# Antibody Fv mutants against a DUF469 protein

Target, a DUF469 domain-containing protein from Uliginosibacterium: MTNRPVPSATWLHRLNPRQRKKLRVGEYRETGFELRLVFSEALDARAYMPVWEGLRACAREEGLMLVGLGGQLPLSETDAFVCSEGPGTVREEARQAVLDWLKTQVSVREVEAGPLKDAWYGW

Starting Fv: VH: QVQLQESGPGLVKPSQTLSLTCTVSGGSILGLFRSWSWIRQPPGKGLEWIGVINSGGSTDYSPSLKSRVSISWDTSKNQFSLKLSSVTPADTAVYYCARVDTFSGKARVDYWGQGTMVTVSS VL: QSALTQPPSVSGTPGQSVTISCAGANNDIGGDNDVSWYQQLPGTAPKLMIYKDSKRASGIPDRFSGSKSGNTASLTISGLQAEDEADYYCASSAGSDIVVFGTGTKLTVL

Modelled complex:
Amino acid sequence: MTNRPVPSATWLHRLNPRQRKKLRVGEYRETGFELRLVFSEALDARAYMPVWEGLRACAREEGLMLVGLGGQLPLSETDAFVCSEGPGTVREEARQAVLDWLKTQVSVREVEAGPLKDAWYGW
Amino acid sequence: QVQLQESGPGLVKPSQTLSLTCTVSGGSILGLFRSWSWIRQPPGKGLEWIGVINSGGSTDYSPSLKSRVSISWDTSKNQFSLKLSSVTPADTAVYYCARVDTFSGKARVDYWGQGTMVTVSS
Amino acid sequence: QSALTQPPSVSGTPGQSVTISCAGANNDIGGDNDVSWYQQLPGTAPKLMIYKDSKRASGIPDRFSGSKSGNTASLTISGLQAEDEADYYCASSAGSDIVVFGTGTKLTVL
């Protein structure tokens, strides 16, 4: 995945609303956060499935979607990028709800979450 | 716990292709913020970055080795591999496989294999 | 992509503080680049000590600290101990998945 530099403010001011929507900039920018899970032990399919399904259900309740959560089983850690389902920014309350849900999971030893960042640019 | 283990022949003749495999355990080779690298160290010398395969399968190589090096992976086996063609005694080194982490920051090498000594000699 | 320059060797006595420098050509260290530091004990693989210029990796004692100013990064080891005798490497990354290593510094504890 190649880096897409952050667009300049001068360039953004020259765009109309339709162009900003198409390019996902300005008022149409999309945000998300990085998520890293470390498990207390490497999980087989039976142990991982409830975490996978539960996390996706929790995210959906908050209007979020996830990219990632993959890996070869047995799995000791996994990464995701969590973003809004559809256009818009991730609310901090939604981010916290996901983190709070993960704290209830006995199989999850550690959760790291990155700050909210642009989903498309500055990568 | 993520672990990396190098495997392959320790002795290679000049002009042949050096071929090494890294087996990753305790974690997946398919991670969003992870890349997989080969790094070598000639005896008594410093670390030399060889190249990397990223989460999307794209590669990048050291300019000095680019014409002779290929990095690939077999995701079904959770492995990635190095091939270095047309070797000479100057390619004698300890070869490390490594994980590159880009979570919350720029690239750094957070896990290293134990290294495997490869000697290029007649 | 030139290697980052480090002094070939540094020495100190137990309890002393020592600093290892890491310098890049033109912006190799400065700006948006992250610096990381690695310890290589004799006969072993390197180990990540510091990343993002100054953040300690998990399990690394706080007597190891990193800093960056201009196009120079520094690793400081305070309260020097015999087991700190090792080779130390800096590395720089501008982004993506490419890492450029420094030339290495042998630390001797006298």

Numbering is sequential along each chain. Antibody residues carry VH or VL; all others are the target's. Every structure and binding effect here is computed, not measured.

The site combines strands and loops. Initially, CDR-H1 covers a hydrophobic patch around target V67, A80 and F81 and reaches acidic E77 and D79, while CDR-H3 lies along E34 to R36. Each mutant is built on and compared with the template, the best design so far.

## 1. VH 99, 103 and 104

Once VH changes R to N at position 99, F to Y at 103 and S to R at 104, the predicted interaction is severely undermined. No reliable pose emerges. In the template, VH R99 pairs with E77, VH F103 rests on E34, L35, R36 and E112, and VH S104 makes a backbone hydrogen bond to E34. Disturbing any of these could be responsible.

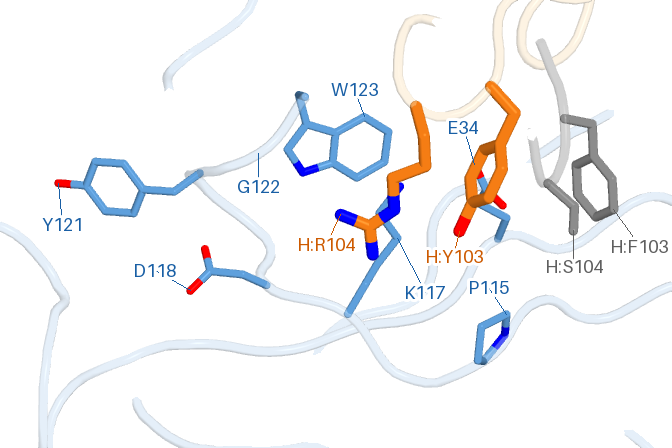
VH F103Y and S104R overlaid on the template pose near target E34, Y121 and W123, with old side chains gray, new ones orange and target residues blue. These views use one predicted model apiece and draw its polar contacts as dashes; the text counts only contacts that most of the models share.

## 2. VH 31, VL 28 and 53

When you put in G to L at VH position 31, D to N at VL 28 and D to V at VL 53, predicted affinity rises. VH L31 lies against E77, T78 and D79, where glycine had no steady contact. VH L32 and VH F33 gain backbone hydrogen bonds to D79, and VL K52 pairs with E112. These apparently outweigh losing the VH R34 salt bridge to D79 and VH L32 contacts with V67 and F81.

Neither VL position makes steady contact, though removing two negative charges may suit this acidic site. All three mutations enter the template.

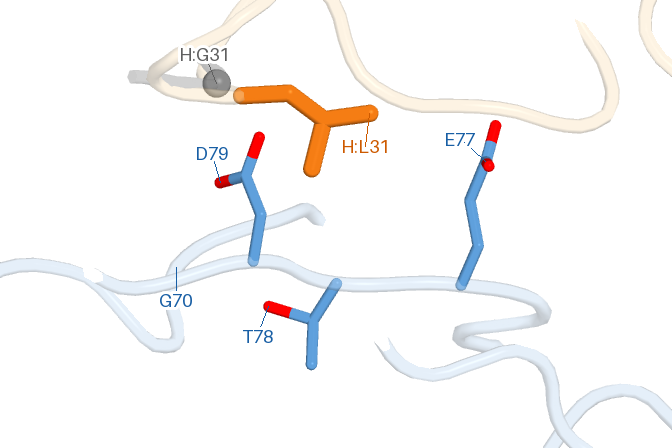
VH G31L beside target E77, T78 and D79.

## 3. VH 31, 54 and 103

The VH substitutions L to I at position 31, N to V at 54 and F to M at 103 sharply reduce predicted affinity. The model cannot place this mutant reliably. VH N54 had no steady contact, so suspicion falls on the others: isoleucine branches closer to the backbone than leucine, and methionine lacks the flat ring that spanned E34 to R36.

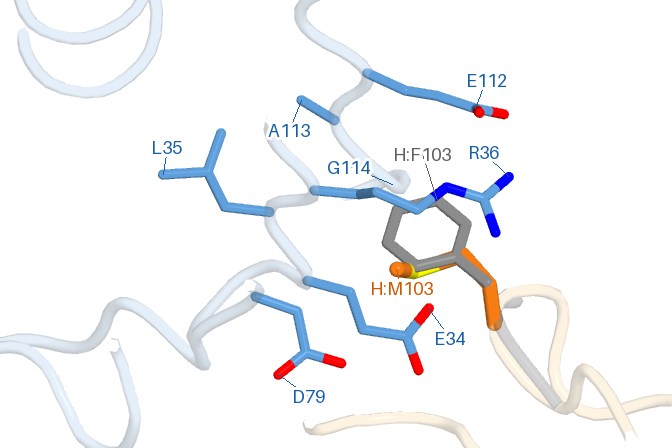
VH F103M overlaid on the template pose near target E34, L35, R36 and E112.

## 4. VH 28 and 32

With S to G at VH position 28 and L to F at VH 32, the modelled interaction weakens. Serine touched G71 and hydrogen-bonded to the Q72 backbone; glycine only grazes Q72. VH F32 trades G68 and A80 for V67 and F81, and VH L31 loses T78. Either the missing hydroxyl or the bulkier ring may be the cost.

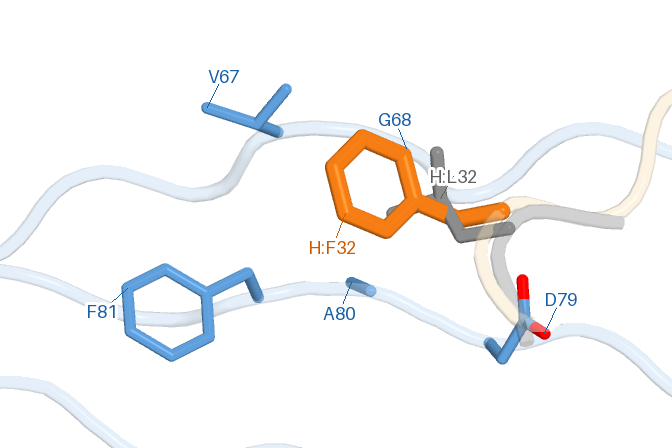
VH L32F among target V67, G68, A80 and F81.

## 5. VH 101 and VL 96

Put D to S at VH position 101 and S to Y at VL 96 into the Fv, and computed affinity climbs. VL Y96 reaches M1 and W123, hydrophobic partners well suited to a ring, where serine made no steady contact. VH S101 gives up the salt bridge to R36, and VH R99 loses its bridge to E77. The new packing may more than repay those losses. Both mutations are carried forward.

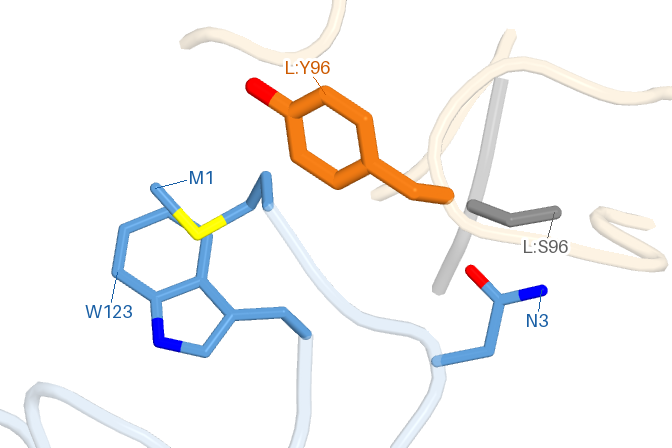
VL S96Y near target M1, N3 and W123, with the previous binder overlaid on the new pose.

## 6. VH 104 and VL 32

The pair S to T at VH position 104 and D to Y at VL 32 enhances predicted affinity. VH T104 keeps the backbone hydrogen bond to E34 and, one methyl larger, also packs against it. VL Y32 covers N3 and P5, which aspartate did not engage; aromatic rings often sit well on proline. VH K106 also gains a hydrogen bond to the G122 backbone. Credit cannot be divided, and both mutations join the template.

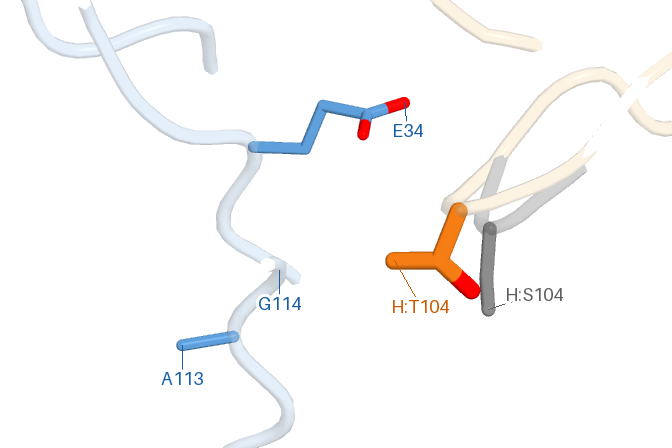
VH S104T beside target E34, A113 and G114.

## 7. VL 96 and 98

Once VL takes Y to W at position 96 and I to D at 98, the predicted interaction suffers. The larger ring leaves M1 and W123 for N3, and VH K106 loses its bond to G122. VL 98 has no steady contact either way, but a charge replacing a hydrophobic side chain could unsettle CDR-L3.

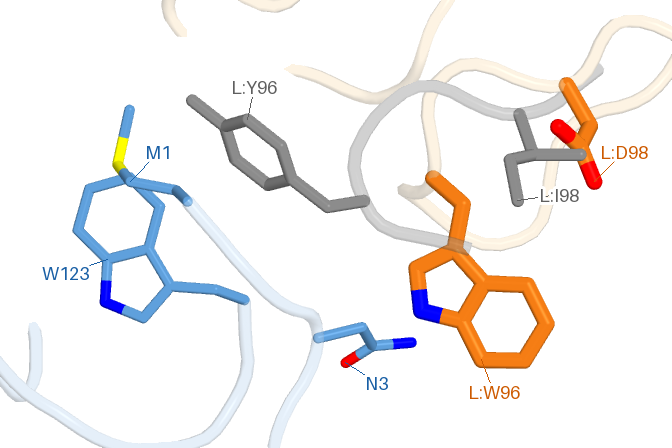
VL Y96W and I98D near target M1, N3 and W123.

## 8. VH 104 and VL 94

When you introduce T to I at VH position 104 and A to S at VL 94, predicted affinity roughly holds. VH I104 retains the backbone bond to E34 while its packing moves to G114, suggesting that the threonine hydroxyl is dispensable. VL 94 just brushes N3 in both forms. The template is unchanged.

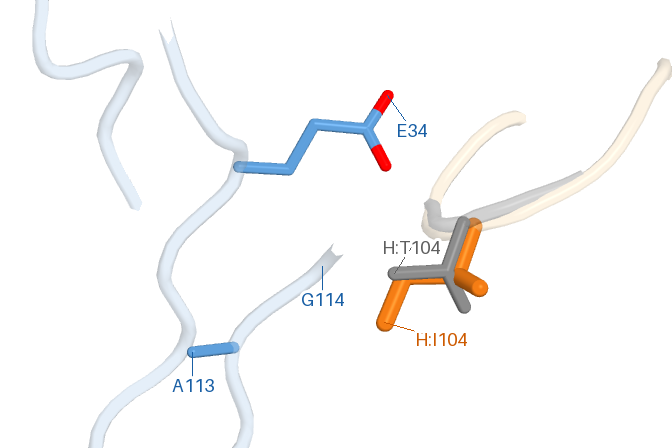
VH T104I beside target E34, A113 and G114.

## 9. VH 34 and VL 32

Substituting R to A at VH position 34 and Y to Q at VL 32 greatly reduces predicted affinity. The salt bridge from VH R34 to E77 disappears, as does the VL Y32 packing on N3 and P5. The pose shifts, costing contacts with Q72 and G122. Relieving the arginine's like-charge encounter with R36 apparently does not compensate.

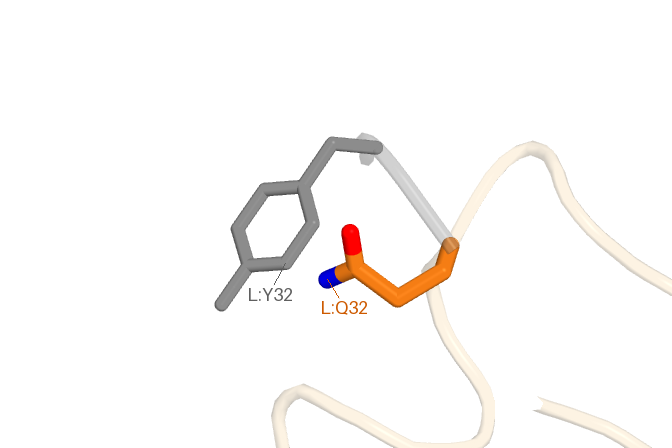
VL Y32Q, with the template overlaid on the new pose and no target residue close enough to draw.

## 10. VH 28 and 60

After S to R at VH position 28 and D to Y at VH 60, the modelled interaction is badly undermined. No dependable pose is found. Serine fitted against G71 and Q72 and bonded to the Q72 backbone, a role arginine may be too long to fill. VH D60 had no steady contact, though an indirect effect remains possible.

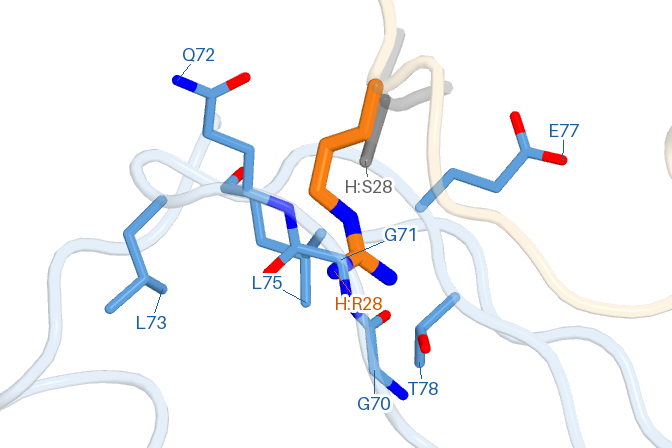
VH S28R overlaid on the template pose near target G71, Q72 and L75.

## 11. VH 34 and 104

When you put R to D at position 34 and T to N at 104 into VH, expected affinity falls steeply. The pose is uncertain. Aspartate would face E77 with a like charge where arginine formed a salt bridge, and asparagine lacks the methyl that threonine offered beside E34.

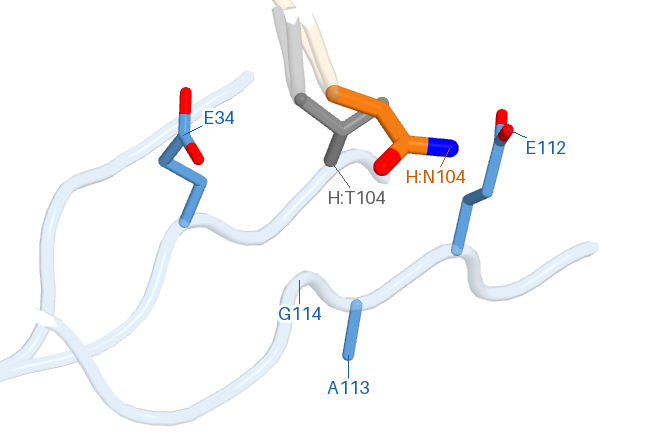
VH T104N overlaid on the template pose near target E34, E112 and G114.

## 12. VH 33 and 104, VL 96

The combination of F to Y at VH position 33, T to V at VH 104 and Y to F at VL 96 strongly reduces predicted affinity. No trustworthy pose results. VH F33 nestled among E34, D79, A80, F81 and W123, perhaps leaving no room for a hydroxyl. Valine seems a less likely cause, since isoleucine was tolerated there, but losing the VL Y96 hydroxyl near M1 and W123 could matter.

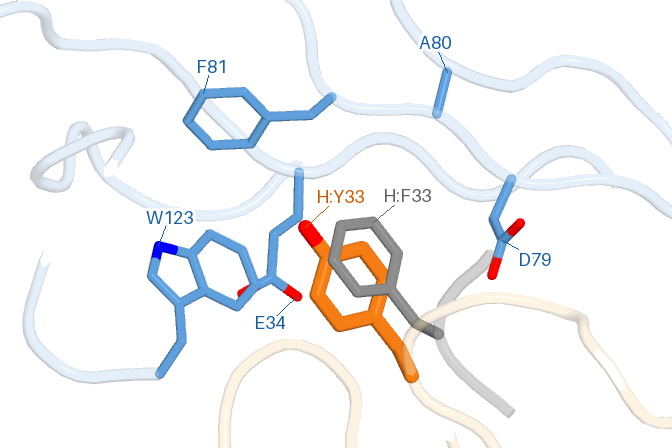
VH F33Y among target E34, D79, A80, F81 and W123.

## 13. VH 31 and VL 96

Once L to I at VH position 31 and Y to W at VL 96 are made, the predicted interaction is much weaker. VH I31 trades E77 for D79 while keeping T78, and VH S28 stops packing against Q72. Yet VL W96 keeps M1 and W123 and adds a backbone bond to M1, and VH R99 regains E77. The contacts do not explain so large a drop, although both mutations also appear in earlier weakened mutants.

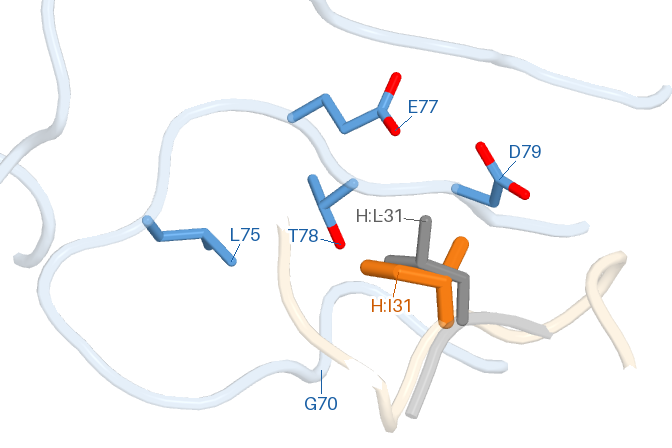
VH L31I beside target E77, T78 and D79.

## 14. VH 106 and VL 95

With K to F at VH position 106 and G to T at VL 95, computed affinity plunges. Phenylalanine cannot replace the lysine's hydrogen bond to the G122 backbone. VL 95 loses its faint contact with N3, and VL Y96 loses M1, perhaps because the loop needs glycine's flexibility.

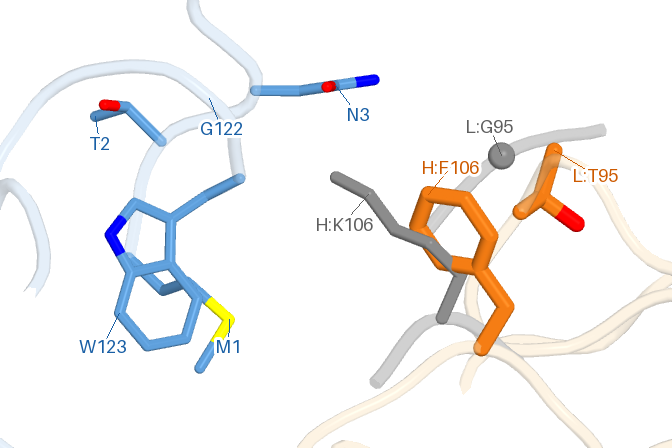
VH K106F and VL G95T near target M1, N3, G122 and W123.

## What the predictions favor

Mutant 6 is best overall, with a confidently modelled interface and predicted binding far better than the start. It carries VH L31, S101 and T104, and VL N28, Y32, V53 and Y96.

Its sequence: VH: QVQLQESGPGLVKPSQTLSLTCTVSGGSILLLFRSWSWIRQPPGKGLEWIGVINSGGSTDYSPSLKSRVSISWDTSKNQFSLKLSSVTPADTAVYYCARVSTFTGKARVDYWGQGTMVTVSS VL: QSALTQPPSVSGTPGQSVTISCAGANNNIGGYNDVSWYQQLPGTAPKLMIYKVSKRASGIPDRFSGSKSGNTASLTISGLQAEDEADYYCASSAGYDIVVFGTGTKLTVL

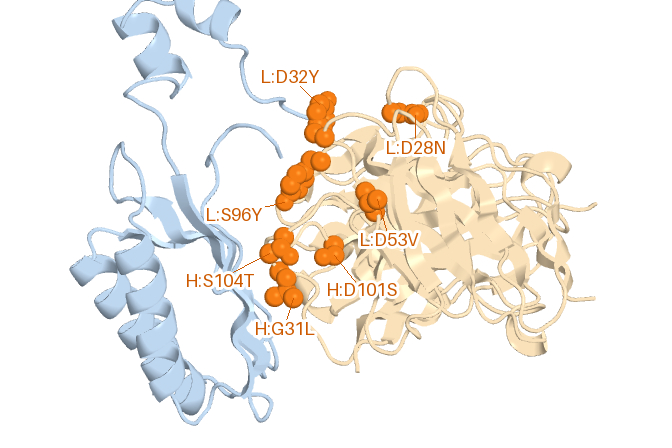
The whole final complex, with target pale blue, binder pale orange and side chains changed from the start as orange spheres.

The predictions favor a hydrophobic CDR-H1 with backbone bonds to D79: VH L31 on E77 and T78, VH L32 on V67 and A80, and VH F33 against F81 and W123. Flanking these, small, polar VH S28 suits Q72 and positive VH R34 suits E77. CDR-H3 does best with phenylalanine at VH 103 over E34 to R36, threonine or isoleucine at VH 104, and a hydrogen-bond donor, lysine, at VH 106. Tyrosines at VL 32 and 96 extend the interface over the target's N-terminus and W123.

Because mutations were always combined, single-position preferences remain inferences. The predictions argue against isoleucine at VH 31, tryptophan at VL 96, replacing VH S28, F33, R34, F103 or K106, and keeping the VH 101 salt bridge at the expense of new packing.